# Substitutions in a minibinder against a Sulfurimonas SEC-C motif protein

The target was a SEC-C motif domain protein from Sulfurimonas, or possibly one domain of it. Its site combined hydrophobic side chains from helices and strands with several acidic residues.

Target sequence: MCICGNDLDFNECCGPVIEQKKAAQTPDELMRSRYSAYVLANGEYLVYSSAAQNRYMNDITLIEEFSNSVKWLGLNVLHVKIDSVEFKAYYRDNEGIKVLHEKSNFIKENGLWKYADGELYNSKIERNESCPCGSGKKYKKCCGK

Starting binder, 63 residues: NMIYKLAKRVIAGKGDDLTEEELLEAKKFVKDMLKEGINVWVMQYALEKIEILLRKIEERRNQ

Backbone model:
Amino acid sequence: MCICGNDLDFNECCGPVIEQKKAAQTPDELMRSRYSAYVLANGEYLVYSSAAQNRYMNDITLIEEFSNSVKWLGLNVLHVKIDSVEFKAYYRDNEGIKVLHEKSNFIKENGLWKYADGELYNSKIERNESCPCGSGKKYKKCCGK
Amino acid sequence: NMIYKLAKRVIAGKGDDLTEEELLEAKKFVKDMLKEGINVWVMQYALEKIEILLRKIEERRNQ
Repeated sequence: MCICGNDLDFNECCGPVIEQKKAAQTPDELMRSRYSAYVLANGEYLVYSSAAQNRYMNDITLIEEFSNSVKWLGLNVLHVKIDSVEFKAYYRDNEGIKVLHEKSNFIKENGLWKYADGELYNSKIERNESCPCGSGKKYKKCCGK
Repeated sequence: NMIYKLAKRVIAGKGDDLTEEELLEAKKFVKDMLKEGINVWVMQYALEKIEILLRKIEERRNQ
């Protein structure tokens, strides 16, 4: 199973994209590769996969410090459109489980999909949803106690 | 830039000695980045840590 949650091996899913052995063919593939890169704390790929006009604001060390400060729990893709993806990424820190609920926009630069920008929604983990930790329990009876 | 360095310290967990003024400056920077959609995961994480630190200062003031 890939880091991104696809029922494929990592080396058949996000790995080749992160290693730049193949290009992401869709915004969904790029977004999944970027999530996997966060889990791996691969700041160089996260800068590379961002639109060029935004790269000066990205700090590889800062991205990696953030990525290493949390425990990544998973990714849930909600909506896929031709140039955008809406999803939830879950992580744990010392304050508990957090959700990053984002609608991400993507553009092509020289034929390659790049992350352009994103809008974060103010979302909460619902008490009755499956716990993001993967226990198989509802959130309210697991990490939400 | 100095404000960027403040946000970096907060993300690294090294912001406990920052003043209220420094934290408010970092908060403004982080909110501007979030509004522009730049590095939003890192900036959202920084915002949450800044708000925790600001609450600690307010709680100490109220004792």

All structures and binding effects here were predicted by computation, and none was measured. Each variant was built on the template, meaning the best design up to that point.

## 1. Positions 8 and 36

This variant changed K to R at position 8 and E to K at position 36. In helix 1, K8 had formed a salt bridge with target D59 and touched L62; in helix 2, E36 had grazed target D117. Put simply, the binder was predicted to stick about as before, and the template stayed. R8 lay against target T61 and L62 without the salt bridge, suggesting that the bridge was dispensable.

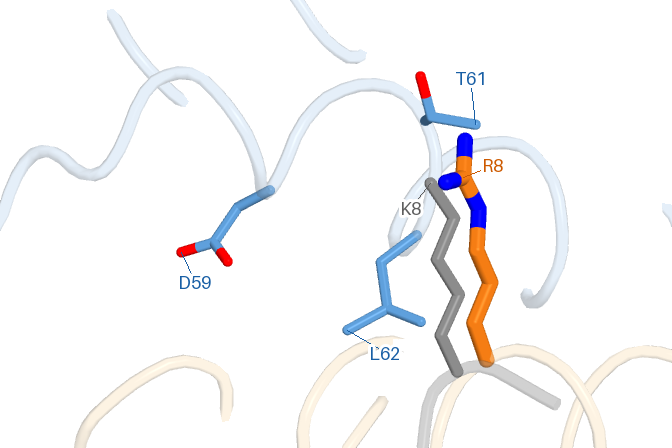
K to R at position 8 near target D59, T61 and L62, with the old side chain gray, the new one orange and target residues blue. These views use one predicted model apiece and draw its polar contacts as dashes; a bond that most other predictions lack is treated as absent in the text.

## 2. Positions 8 and 12

The substitutions were K to L at position 8, beside target D59 and L62, and A to K at position 12, beside target E65. The modelled complex was likely tighter, and this variant became the template. L8 rested on target T61, L62 and E65, while K12 stayed against E65. Either nonpolar packing or a positive charge near the glutamate could have helped.

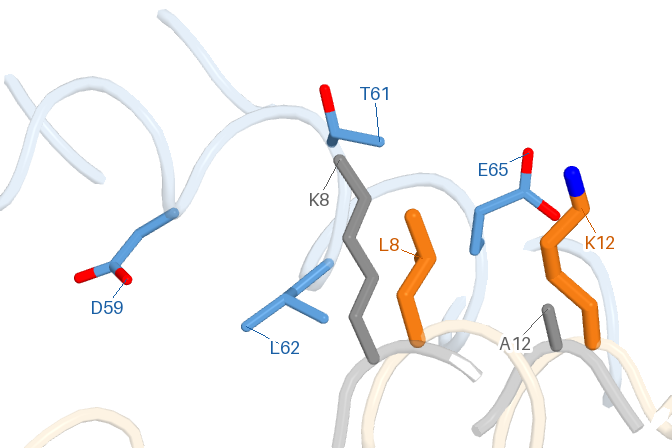
K to L at position 8 and A to K at position 12, with target D59, T61, L62 and E65.

## 3. Positions 11 and 45

I to V at position 11 accompanied Y to F at position 45, in helix 3. I11 had contacted target E65, F66 and S69, and Y45 target F66, S69, V70, Y91 and D93. The pair yielded a predicted binder roughly equivalent to the template and was not kept. V11 gained target L62 and both residues lost S69, so small effects may have cancelled.

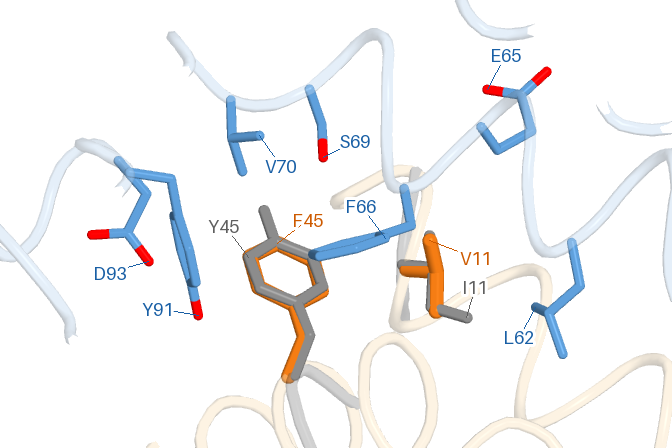
Y to F at position 45 and I to V at position 11, with target L62, F66, S69 and Y91.

## 4. Positions 38 and 41

This variant changed I to L at position 38, a loop residue without lasting contacts, and W to S at position 41. From helix 3, W41 had nestled among target Y35, Y38, F66, W72, F87, A89 and L100, hydrogen bonding to E102. Next to the template, the variant was predicted to bind far worse. L38 reached target N54, while S41 retained only target Y38, F66 and L100, probably leaving the hydrophobic pocket largely empty.

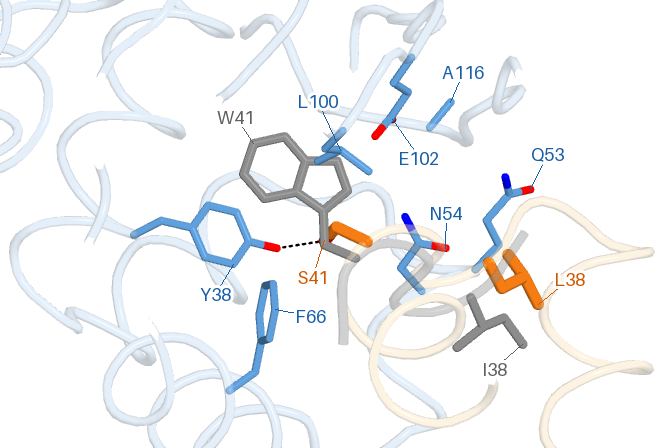
W to S at position 41 and I to L at position 38, with target Y38, N54, F66 and L100.

## 5. Positions 8, 38 and 40

The substitutions were L to Q at position 8, I to M at position 38 and V to L at position 40. L8 had touched target T61, L62 and E65, I38 nothing consistently, and V40 target L120. The binder was expected to stick much as before, so the template stayed. Q8 kept only target L62, a loss perhaps offset by M38 reaching target M57 and L40 adding target G118.

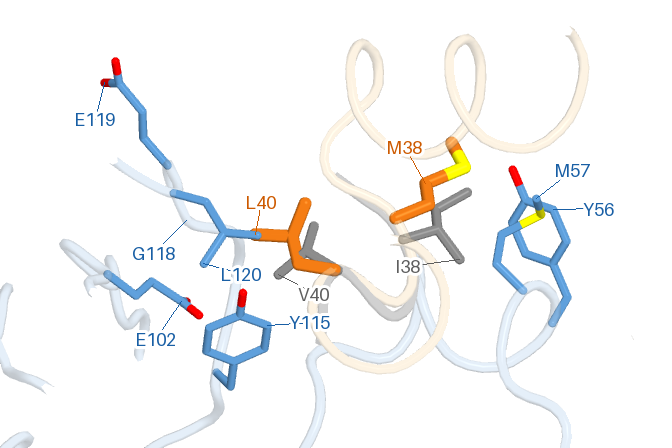
V to L at position 40 and I to M at position 38, with target M57, G118 and L120.

## 6. Positions 45 and 52

Y to R at position 45 replaced the ring beside target F66, V70 and Y91, and I to T at position 52 altered a contact with target E95. The computed complex was likely looser than the template's. R45 formed a salt bridge with target D93, but binder K49 lost its own, and T52 only skimmed target E95. Arginine also gave up target V70 and Y91 and approached the positive K98, plausibly outweighing its new bridge.

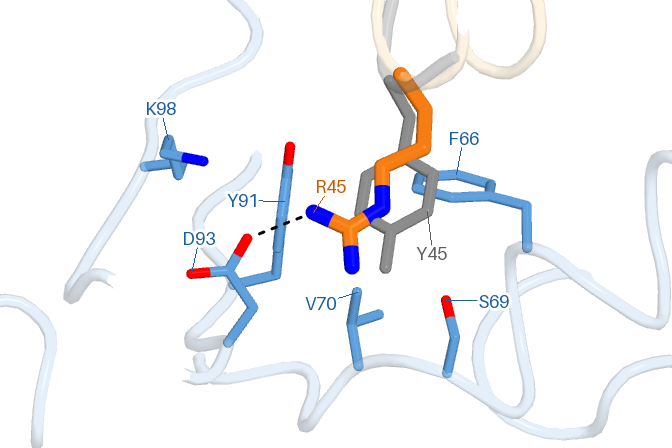
Y to R at position 45, with target F66, Y91, D93 and K98.

## 7. Positions 4, 41 and 45

This variant combined Y to L at position 4, W to F at position 41 and Y to Q at position 45. Y4 had contacted target N58 and L62, W41 the pocket, and Y45 the patch around target Y91. Together they yielded a far looser predicted binder. No reliable placement on the target emerged, so contacts could not explain the loss.

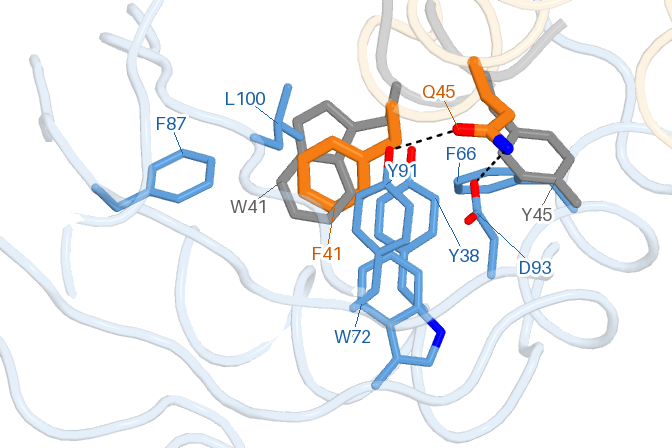
W to F at position 41 and Y to Q at position 45, with target F66, W72, F87 and Y91.

## 8. Positions 4, 36 and 42

The substitutions were Y to N at position 4, E to G at position 36 and V to M at position 42. Y4 had touched target N58 and L62, E36 nothing steadily, and V42 target L62, I63 and F66. Next to the template, the variant was predicted to bind worse. M42 kept the same partners, but N4 disengaged and binder I11 lost target E65 and F66, suggesting that helix 1 sat less well.

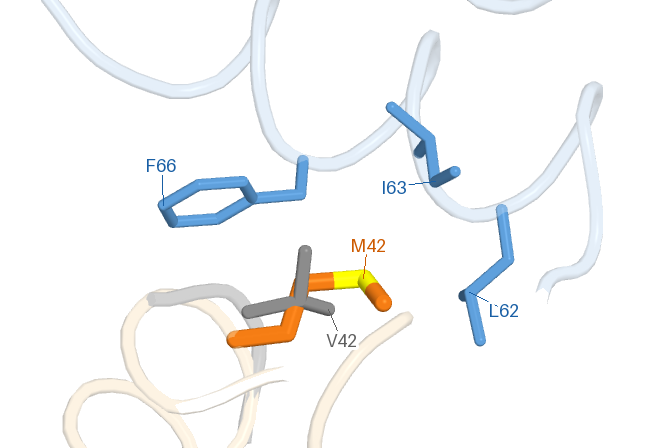
V to M at position 42, with target L62, I63 and F66.

## 9. Positions 26 and 45

A to V at position 26, off the interface in helix 2, joined Y to F at position 45, beside target F66, S69, V70, Y91 and D93. Put simply, the binder was predicted to stick more tightly, and it became the template. Neither position changed partners, so contacts did not explain the gain. Phenylalanine may have suited the largely nonpolar patch, or V26 may have steadied the fold.

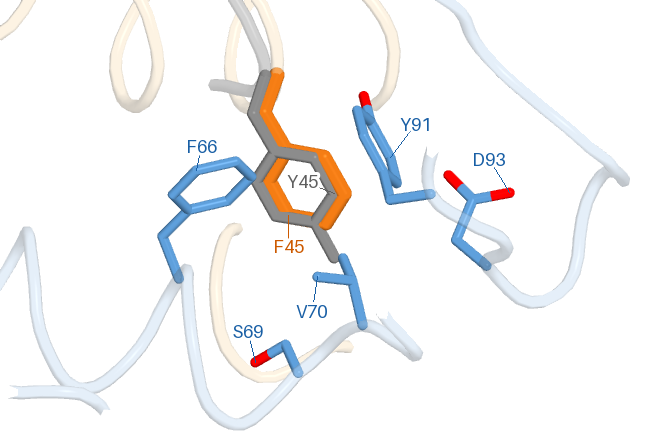
Y to F at position 45, with target F66, S69, V70, Y91 and D93.

## 10. Positions 41, 42 and 45

This variant changed W to I at position 41, V to E at position 42 and F to Y at position 45, all previously touching target F66. The modelled complex was likely no different, and the template stayed. I41 kept only target F66 and L100, while E42 retained valine's neighbours. New hydrogen bonds, from Y45 to target D93 and between the backbones of binder N39 and target M57, may have compensated for the emptier pocket.

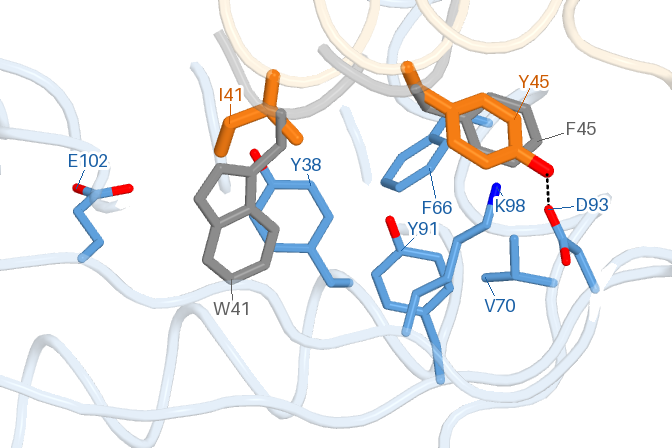
W to I at position 41 and F to Y at position 45, with target Y38, F66, Y91 and D93.

## 11. Positions 8, 12 and 51

The substitutions were L to S at position 8, K to A at position 12 and E to N at position 51. L8 and K12 had both touched target E65, whereas E51 had no regular partner. They yielded a predicted binder about equivalent to the template and were not kept. S8 only brushed target L62 and E65, and A12 still met E65, suggesting that neither position required a long side chain.

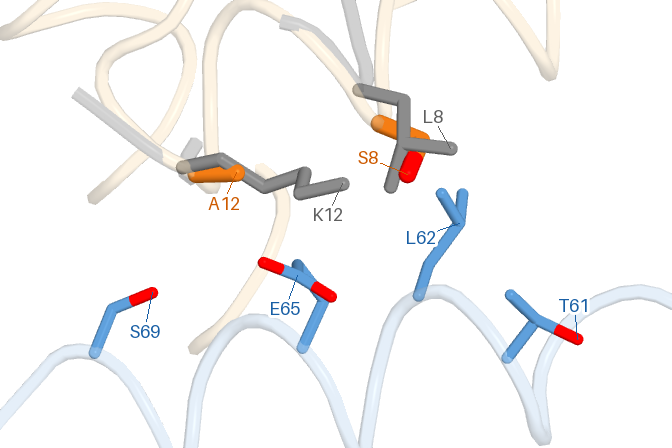
L to S at position 8 and K to A at position 12, with target T61, L62 and E65.

## 12. Positions 8 and 11

L to A at position 8 and I to V at position 11 shortened residues lying along the target's T61 to S69 stretch. Next to the template, this variant was computed to bind worse. A8 scarcely reached target L62, and V11 lacked the backbone hydrogen bond to target S69. Smaller residues had been tolerated at each position in other variants, so trimming both may have removed too much.

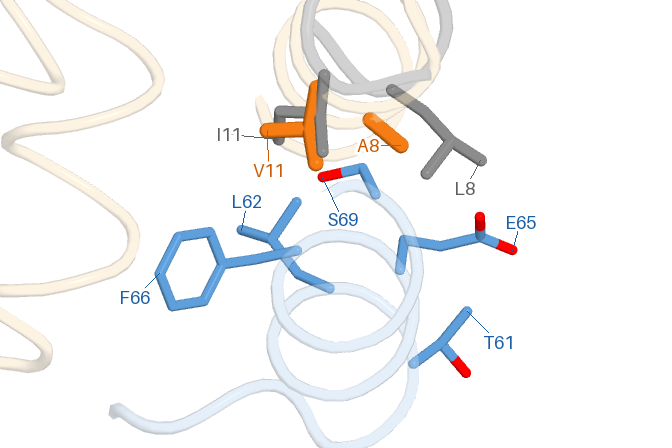
I to V at position 11 and L to A at position 8, with target L62, E65, F66 and S69.

## 13. Positions 41 and 45

This variant changed W to D at position 41, in the pocket, and F to Y at position 45, beside target Y91 and D93. Put simply, it was predicted to stick far less tightly. Y45 hydrogen bonded to target D93, but D41 touched only target L100 and sat near the acidic E102. Lost packing and charge repulsion were the likely causes.

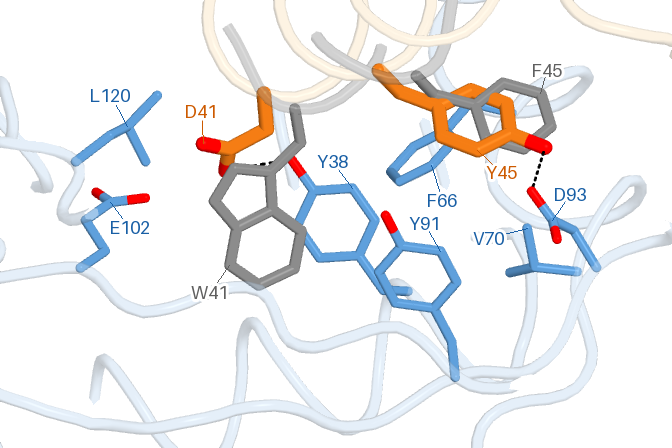
W to D at position 41 and F to Y at position 45, with target F66, Y91, D93 and E102.

## 14. Positions 1, 8 and 41

The substitutions were N to M at position 1, L to K at position 8 and W to M at position 41. N1 had been free, L8 against target T61, L62 and E65, and W41 in the pocket. The predicted complex was likely looser than the template's. K8 paired with target D59 but left E65, and M41 lost target A89 and the E102 hydrogen bond. Either change could have contributed.

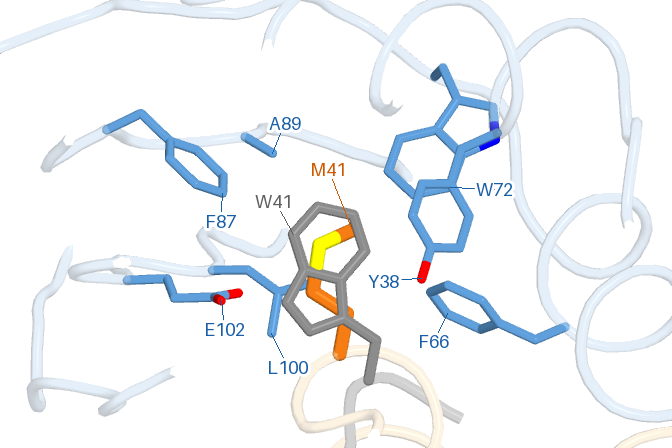
W to M at position 41, with target F66, W72, A89 and E102.

## 15. Positions 12, 38 and 45

This variant changed K to Y at position 12, I to Y at position 38 and F to W at position 45. The old residues had touched target E65, M57 and the Y91 patch, respectively. These substitutions yielded a far looser predicted binder. W45 left target V70, Y91 and D93, while binder Y38 and Y4 lost their contacts. The added bulk may have unseated the binder.

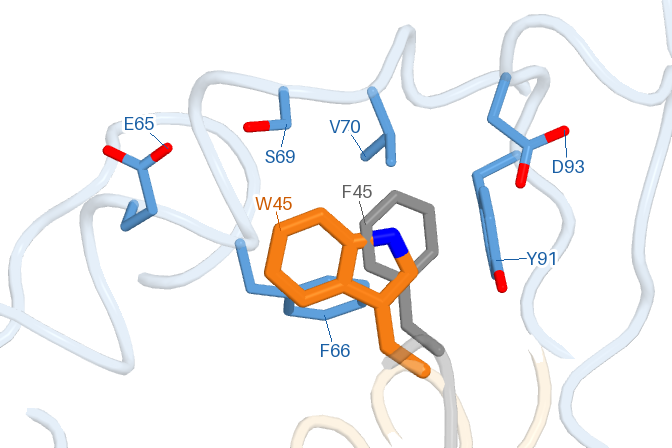
F to W at position 45, with target E65, F66, V70 and Y91.

## 16. Positions 4, 11 and 48

The substitutions were Y to A at position 4, I to T at position 11 and E to W at position 48. Y4 had contacted target D59 and L62, I11 target E65, F66 and S69, and E48 had formed a salt bridge with target K98. Next to the template, predicted binding was far worse. The binder found no dependable position, leaving lost packing and charge pairing as only possible explanations.

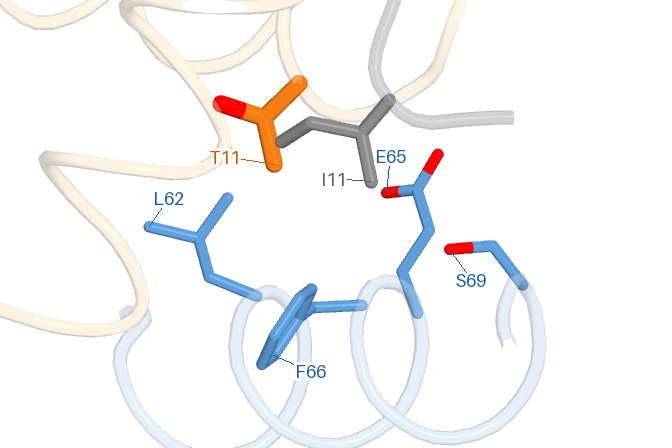
I to T at position 11, with target L62, E65, F66 and S69.

## 17. Positions 8, 48 and 49

This variant changed L to S at position 8, E to D at position 48 and K to Q at position 49. L8 had touched target T61, L62 and E65, and E48 target K98. K49 had bonded to target D93 and N94 while lying near K98. Put simply, the binder was predicted to stick more tightly, and it became the template. S8 hydrogen bonded to target E65 and Q49 to target N94, while D48 kept the bridge to target K98 despite nearing D93. Relief of repulsion between the lysines may have helped, though no substitution was isolated.

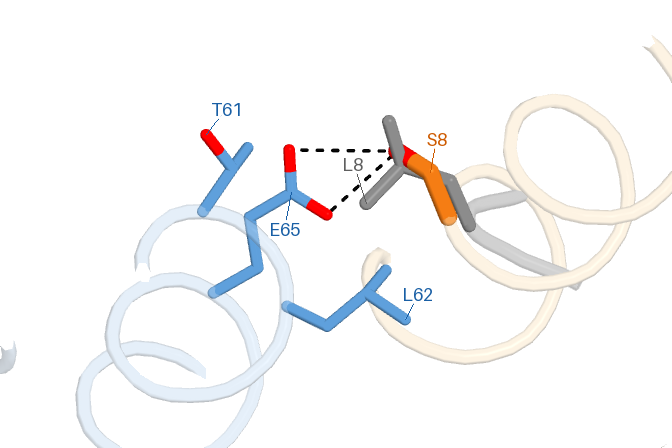
L to S at position 8, with target T61, L62 and E65.

## 18. Positions 11 and 52

I to Y at position 11 accompanied I to V at position 52. I11 had contacted target L62, E65, F66 and S69, and I52 target E95. The modelled complex was likely far looser than the template's. Y11 hydrogen bonded to the backbone of target L62, but both it and F45 lost target S69. Q49 released target N94, and V52 hardly reached target E95. The larger ring may have shifted the interface.

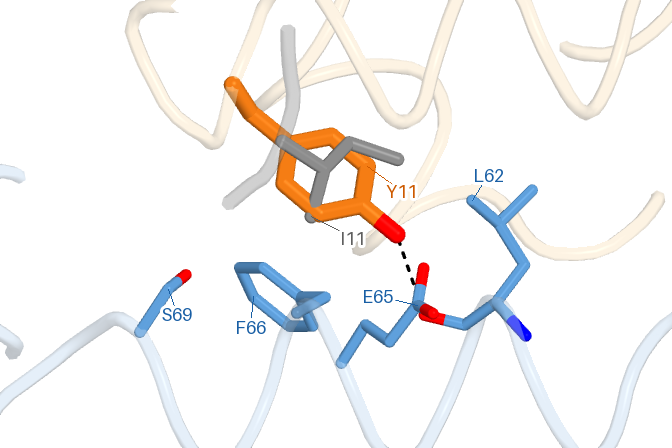
I to Y at position 11, with target L62, E65, F66 and S69.

## The resulting design and what the target favored

Variant 17 was the best overall, with a confidently modelled interface and far better predicted binding than the start. It carried the new residues S8, K12, V26, F45, D48 and Q49.

Final sequence: NMIYKLASRVIKGKGDDLTEEELLEVKKFVKDMLKEGINVWVMQFALDQIEILLRKIEERRNQ

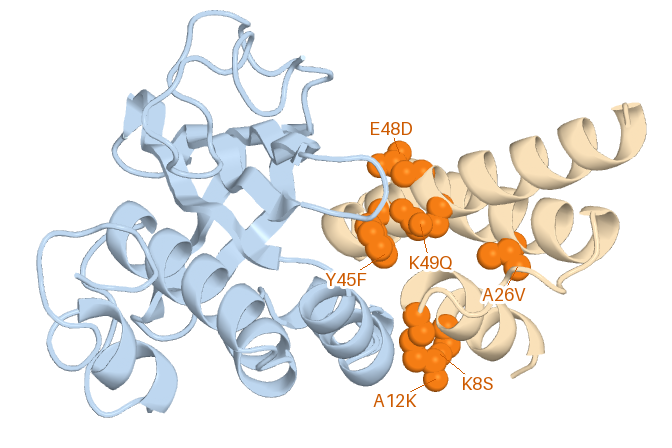
The final complex, with the target pale blue, the binder pale orange and side chains differing from the start as orange spheres.

The predictions favored a hydrophobic center around target F66, built from binder I11, W41, V42 and F45. Tryptophan filled the pocket while hydrogen bonding to target E102, although isoleucine was tolerated there in one combination. Position 45 suited phenylalanine or tyrosine, and position 11 a branched nonpolar residue. Every variant replacing binder Y4 fared worse, though always with other substitutions.

At the edges, the predictions favored polar partners: serine at position 8 and lysine at 12 facing target E65, an acid at 48 facing target K98, and neutral glutamine at 49. They disfavored variants with serine or aspartate at 41, arginine or tryptophan at 45, or tyrosine at 11. Variants with methionine or phenylalanine at 41 also fell behind. All these preferences were inferred from substitutions made in combination.